Shaping a minibinder for the archaeal regulator MntR

Our target is the archaeal transcriptional regulator MntR: MTKATEEEYLRVIYYLKNQKGLVRTSDLADYLKISKAGVSEMMQSLSSRGLVKIQSYSPVNLTKKGLILARKMTFKHRVLETFLSKKLGFPENKIHEEASLLEHAASDEMINKLYSFLGKPKKDPHGKPIVPLK

We start from this 91-residue minibinder: MKILKKLLNPEAVKKMTEEELREAAKIIAEILAGNKKSDKDSKGQVLYYLIAAFLLRSGVEFSEEQLKRYRKGAKELKKEIKEFEDDDDDD

This is the structural model for those sequences.
Amino acid sequence: MTKATEEEYLRVIYYLKNQKGLVRTSDLADYLKISKAGVSEMMQSLSSRGLVKIQSYSPVNLTKKGLILARKMTFKHRVLETFLSKKLGFPENKIHEEASLLEHAASDEMINKLYSFLGKPKKDPHGKPIVPLK
Amino acid sequence: MKILKKLLNPEAVKKMTEEELREAAKIIAEILAGNKKSDKDSKGQVLYYLIAAFLLRSGVEFSEEQLKRYRKGAKELKKEIKEFEDDDDDD
């Protein structure tokens, strides 16, 4: 694993928090299929940038700043999955991987244009809500 | 093959139908799946190119920076097509 970007970590923290309510670094390691040391390194980096809060024996929490970024990346990811599915016909088992490749390359402007092009869909191919940022 | 040549020409892309773009996307997906040599950056550039082609066809205006990335994606697509077509033997 070369690296999971800070953006991917924030998106995954947000996703898991919505599913489980509490997110620990072990949950991230399991989900992302990377070492605990790699997760710990990234969590310290995110914490030093004010995006997460980490305390011993406590869940990982997004700061207000981190939550804003996590929601933005979630929006980009789900818009891209919808495009790949509806316009390009990618199979369900590949759209997540391809969307993850694209989310780092696509600007906010491009994603907003794509969202409008798609008819401002309310749900992605997995049934998850697509919630635009204001 | 003819449909992919249209994609490599920005002016021709603007005249493609949605059905032509969908067909091109299916062919590109097969090419990307078949080229084991492709790295993630190359796949990302080709996929960015497809998004840009759909938007350009619909009349969306692009900044110079977006056009630069579009042209880079077209270059990567040309490379992927060449590798796919030469797949039987190296020589």
């Amino acid at each position: 694993m070369t690296k999971a970007t800070e953006e991917e970590y924030l998106r995954v923290i947000y996703y898991l928090k919505n599913q489980k309510g509490l997110v620990r670094t072990s949950d991230l390691a399991d989900y992302l299929k990377i070492s605990k040391a790699g997760v710990s390194e990234m969590m310290q980096s995110l914490s030093s940038r004010g995006l997460v809060k980490i305390q011993s024996y406590s869940p990982v929490n997004l700061t207000k700043k981190g939550l804003i970024l996590a929601r933005k990346m979630t929006f980009k990811h789900r818009v891209l999955e919808t495009f790949l599915s509806k316009k390009l016909g990618f199979p369900e088992n590949k759209i997540h991987e391809e969307a993850s490749l694209l989310e780092h390359a696509a600007s906010d402007e491009m994603i907003n244009k794509l969202y409008s092009f798609l008819g401002k869909p309310k749900k992605d191919p997995h049934g998850k809500p697509i919630v635009p940022l204001k | 093959m003819k449909i992919l040549k249209k994609l490599l020409n920005p002016e021709a892309v603007k005249k493609m139908t949605e059905e032509e773009l969908r067909e091109a996307a299916k062919i590109i997906a097969e090419i990307l799946a078949g080229n084991k040599k492709s790295d993630k950056d190359s796949k990302g550039q080709v996929l960015y190119y497809l998004i840009a082609a759909f938007l350009l066809r619909s009349g969306v205006e692009f900044s110079e920076e977006q056009l630069k990335r579009y042209r880079k994606g077209a270059k990567e697509l040309k490379k992927e097509i060449k590798e796919f077509e030469d797949d039987d033997d190296d020589d």

The site is a largely helical stretch of the target from Leu80 to Phe117, where leucines and phenylalanines mix with lysines and glutamates. Every structure and effect here comes from a prediction model, and real binding may differ. Each mutant is built on the best design so far and compared with it.

We begin with L50K, in the binder's fourth helix, and predicted binding is weaker. The model places neither the starting design nor the mutant reliably, so contacts cannot tell us why.

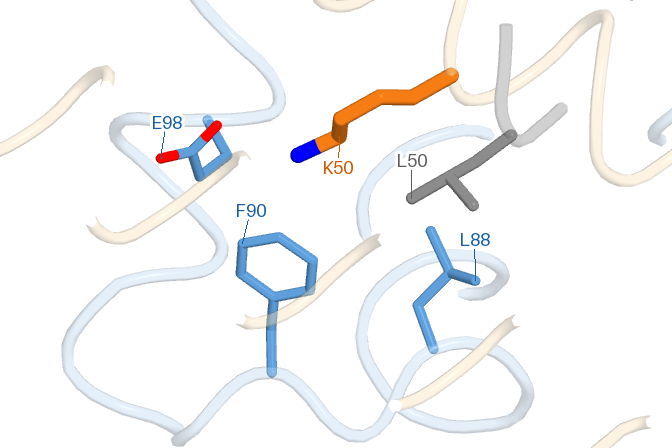
L50K near target Leu88, Phe90 and Glu98, with the old side chain gray, the new one orange and the target's residues blue. Dashes in these pictures mark polar contacts in a single prediction; the text goes by what most predictions agree on, which may be fewer bonds.

Next, I51L + L55Q gives a predicted loss. In the same helix, one greasy side chain changes shape and another turns polar, but there is still no trustworthy pose to interpret.

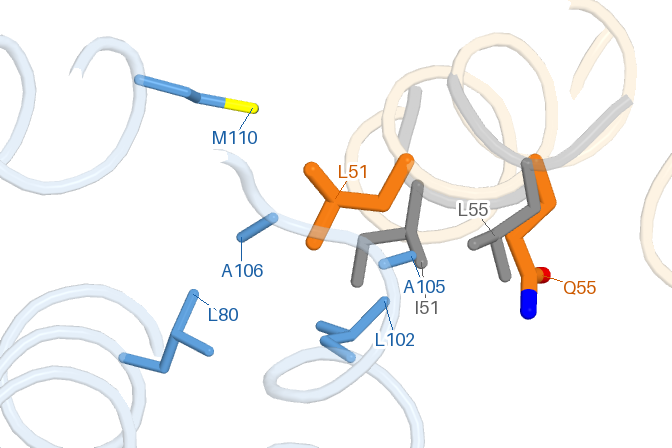
I51L + L55Q near target Leu80, Leu102 and Met110, with the old binder laid onto the new pose.

K40W + F54G is predicted to be damaging. This helix gains an aromatic ring at one end and loses one near the other. Its placement remains uncertain, and we keep the starting design.

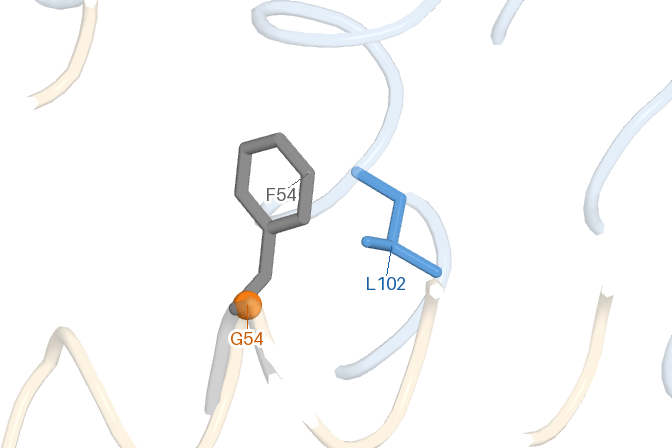
F54G near target Leu102, with the old binder laid onto the new pose.

With A33L + G44L, the modelled interaction gets stronger, and a credible pose appears. The binder's Leu44 rests against target Leu101 and Leu102, while Leu33, in its third helix, grazes target Glu98. Leucine supplies greasy surface that glycine lacks and favors a helix, so position 44 plausibly helps, though we cannot separate the two mutations. Both stay.

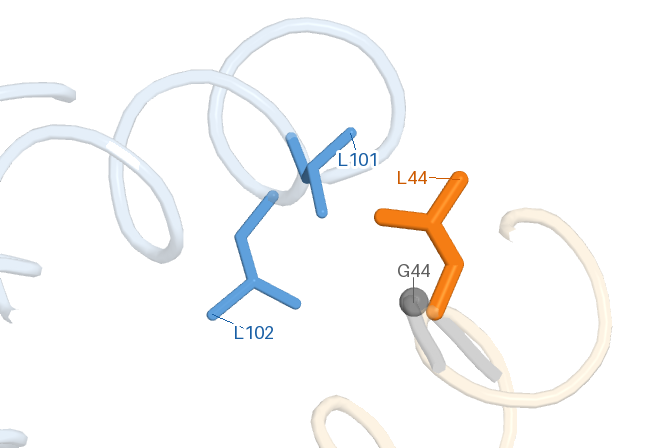
G44L beside target Leu101 and Leu102.

L55R brings a large predicted loss. The binder's Leu55 lies against target Met110, Lys113, Leu114 and Phe117, and with arginine the model can no longer settle on a pose. A positive charge probably suits neither the greasy patch nor the neighboring lysine.

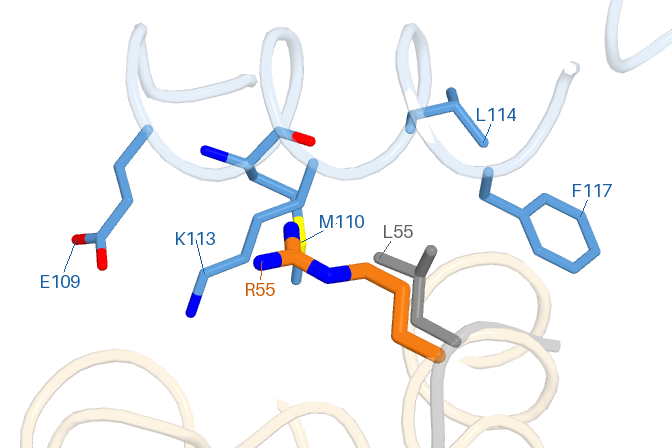
L55R near target Met110, Lys113, Leu114 and Phe117, with the mutant laid onto the earlier design's pose.

S58A is predicted to be advantageous. Serine and alanine both touch target Phe117, but a methyl group is likely a better partner for that ring, and alanine favors the binder's fourth helix. Elsewhere, binder Leu33, Lys43 and Gln66 pick up packing with target Phe90, Leu101 and Met110, respectively. We carry Ala58 forward.

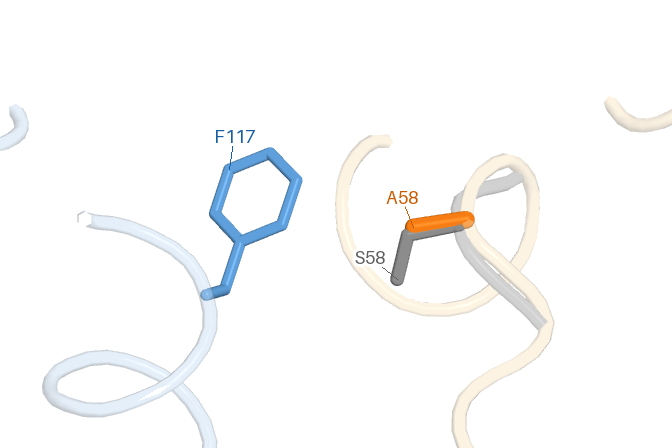
S58A beside target Phe117.

For A29F + F54W, predicted binding is much weaker. Beforehand, binder Ala29 sits against target Phe90, and binder Phe54 against target Phe83, Lys87 and Phe117. Afterward, no dependable pose remains. Both replacements are bulkier, so crowding is a reasonable guess, but either could be responsible.

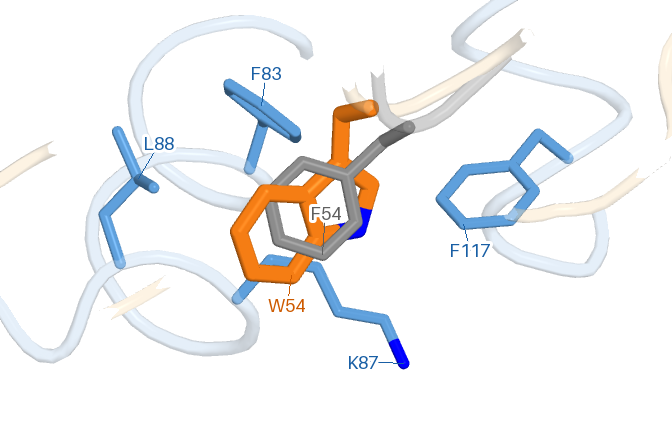
F54W near target Phe83, Lys87, Leu88 and Phe117.

R22E + V60Y yields a large predicted gain. In the binder's third helix, Arg22 only skims target Lys86 and Lys87, like charge beside like charge, whereas Glu22 lies against Lys87 and forms a salt bridge. In a binder loop, Val60 touches target Lys113; tyrosine keeps that contact and reaches target Phe117, packing against it and hydrogen bonding to its backbone.

Binder Lys26 and Lys43 also gain packing with target Leu88 and Glu98, while binder Gln66 loses its contacts with target Met110 and Lys113. Both mutations make chemical sense, neither is tested alone, and we keep the pair.

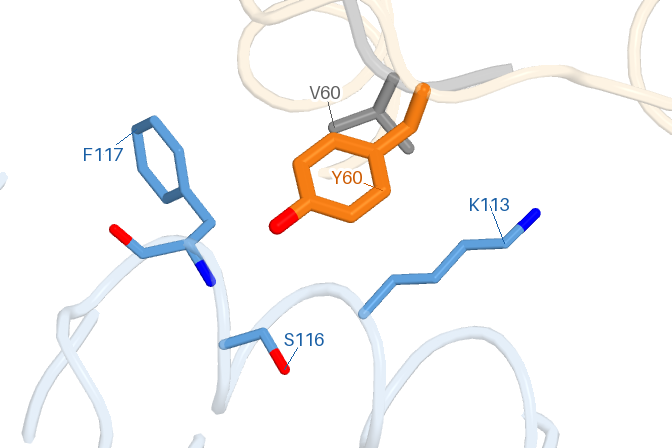
V60Y beside target Lys113, Ser116 and Phe117.

Now L50K returns on this new background, and the modelled interaction gets much weaker. This time we can see the binder's Leu50 resting on target Leu88, and with lysine the pose becomes unreliable. Putting a charge into a leucine-to-leucine contact is the likely cost.

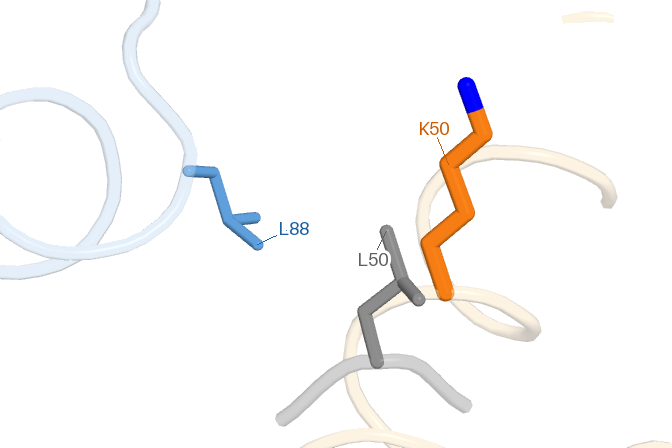
L50K beside target Leu88.

D89K is predicted to be tolerated, with essentially no change. Neither side chain, near the end of the binder's fifth helix, holds a steady contact with the target. Asp89 stays.

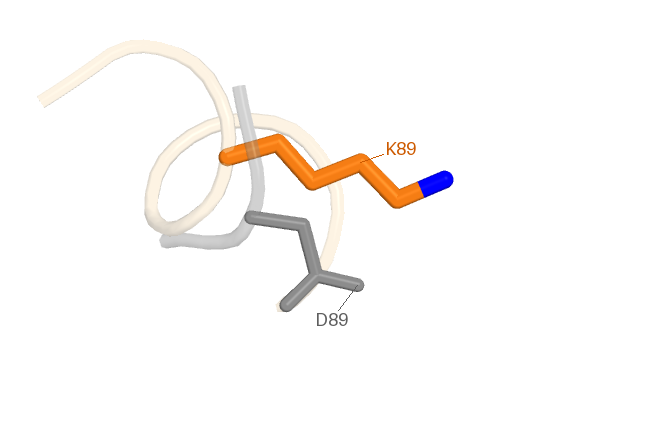
D89K, with no target residue close enough to be drawn.

A52L + R71V makes predicted binding stronger. Binder Ala52 has no lasting target contact, and leucine just brushes target Met110. Position 71, in the fifth helix, makes no steady contact either way, though binder Gln66 regains its hydrogen bond to target Lys113. These small shifts do not clearly explain the result, and both mutations go forward.

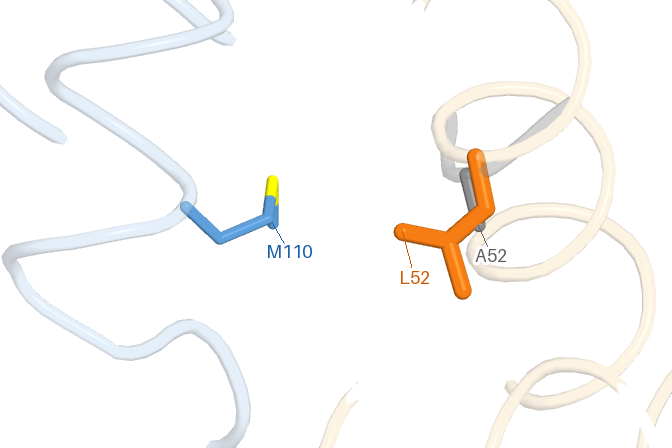
A52L near target Met110.

K72E leaves the modelled interaction about the same. This is another charge reversal in the binder's fifth helix with no stable target contact before or after, so we retain Lys72.

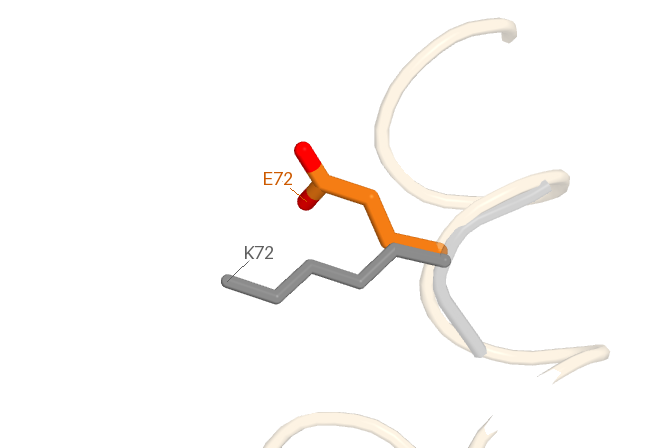
K72E, with no target residue near enough to be shown.

Q66D produces a predicted gain. Also in the fifth helix, the binder's Gln66 hydrogen bonds to target Lys113, and aspartate turns this into a salt bridge, so charge pairing is the likely benefit. Binder Tyr48 adds a hydrogen bond to the backbone of target Ser107, and binder Lys43 packs against target Leu101, while binder Lys26 leaves target Lys87. We adopt Asp66.

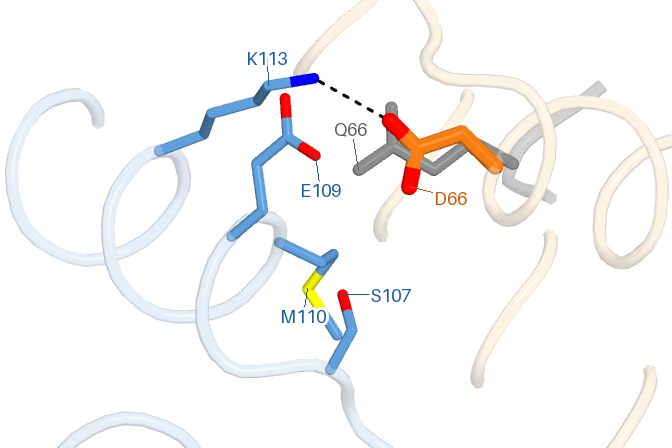
Q66D near target Ser107, Glu109, Met110 and Lys113.

K40R is predicted to be tolerated, with no clear gain or loss. At this position in the binder's fourth helix, lysine hardly reaches target Leu101, and arginine lies against it. The extra contact apparently adds little, and Lys40 remains.

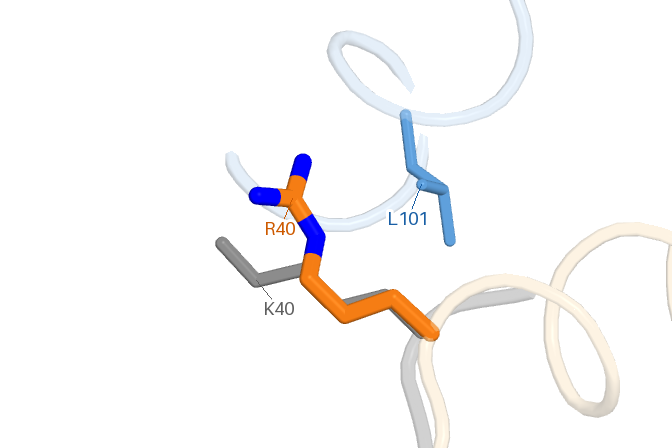
K40R beside target Leu101.

L47K + S63Y is predicted to be severely damaging. Binder Leu47 sits against target Phe90 and Leu102. Lysine keeps Leu102, gives up Phe90 and forms a salt bridge with target Glu98. Meanwhile, binder Lys43 loses its own bridge to Glu98, along with its packing there and on target Leu101.

In the binder's loop, Ser63 grazes target Glu109 and Lys113, and tyrosine only Glu109. The new salt bridge seems to replace an existing one at the expense of greasy contact, although the tyrosine may contribute to the loss.

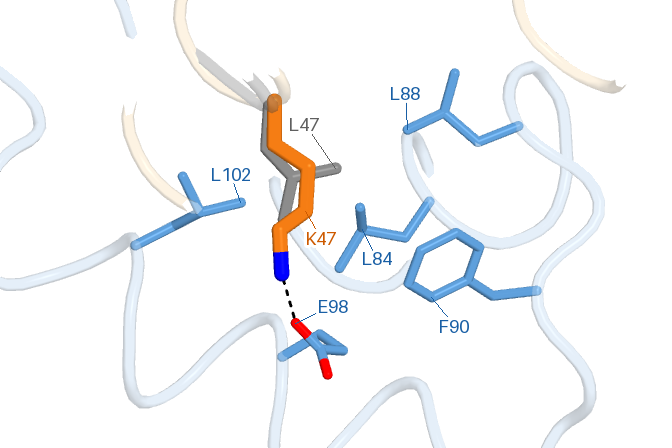
L47K near target Leu88, Phe90, Glu98 and Leu102.

With A29T + Y48W, predicted binding is weaker. Binder Thr29 keeps alanine's contact with target Phe90, and adds packing and a backbone hydrogen bond with target Leu88. Binder Trp48 retains tyrosine's contacts with target Ala105, Ala106 and Met110 and reaches Leu102, but loses the hydrogen bond to the Ser107 backbone.

Other contacts shuffle: binder Leu55 gains target Leu114, for instance, while binder Leu44 loses target Ala105. The larger side chains may disturb the fit, but we cannot assign the loss to either one.

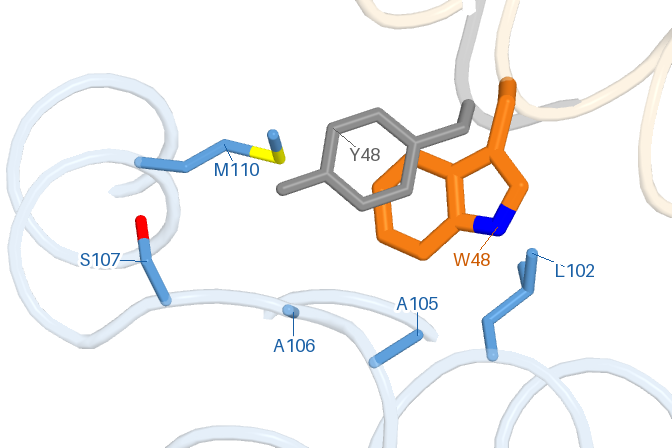
Y48W near target Leu102, Ala105, Ala106, Ser107 and Met110.

L47A gives a predicted loss. Alanine still touches target Leu102 but no longer reaches Phe90. Binder Tyr48 and Leu52 gain contacts with target Leu102 and Met110, while binder Lys43 and Leu44 lose packing. Both replacements at position 47 give up Phe90, which suggests that leucine's reach between Phe90 and Leu102 matters.

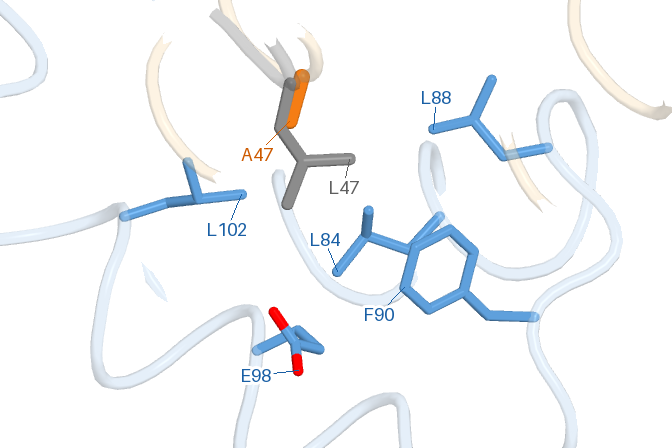
L47A near target Leu88, Phe90, Glu98 and Leu102.

The best design overall carries R22E + A33L + G44L + A52L + S58A + V60Y + Q66D + R71V. It has a confidently modelled interface and much stronger predicted binding than the start.

Here is its sequence: MKILKKLLNPEAVKKMTEEELEEAAKIIAEILLGNKKSDKDSKLQVLYYLILAFLLRAGYEFSEEDLKRYVKGAKELKKEIKEFEDDDDDD

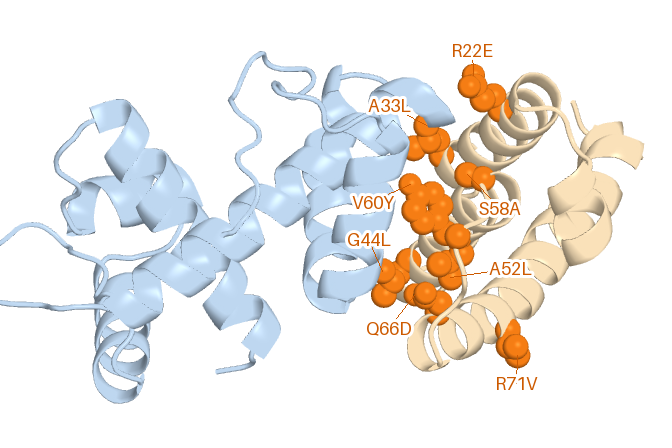
The whole final complex, with the target pale blue, the binder pale orange and the side chains that differ from the start as orange spheres.

So what does this target want? The predictions favor a greasy face along the binder's fourth helix. Leu44 and Leu47 cover the target around Leu101, Leu102 and Phe90, and Leu50 meets target Leu88. Binder Ile51, Phe54 and Leu55 cover the patch formed by target Phe83, Met110, Leu114 and Phe117, with a small, nonpolar Ala58 beside Phe117. From the third helix, Ala29 and Leu33 rest on target Phe90.

Around that core, the predictions favor matched polar partners: acidic binder residues at 18 and 22 for target Lys87 and at 66 for target Lys113, and binder Lys43 for target Glu98. The binder's tyrosines at 48 and 60 combine packing with hydrogen bonds to the target's backbone.

They argue against positive charge at binder positions 50 and 55, and probably 47, and against shrinking Leu47. Extra bulk at 29, 48 or 54 also looks risky, though that evidence comes only from paired mutations. Reversing charges away from the interface, at 72 or 89, is expected to do little.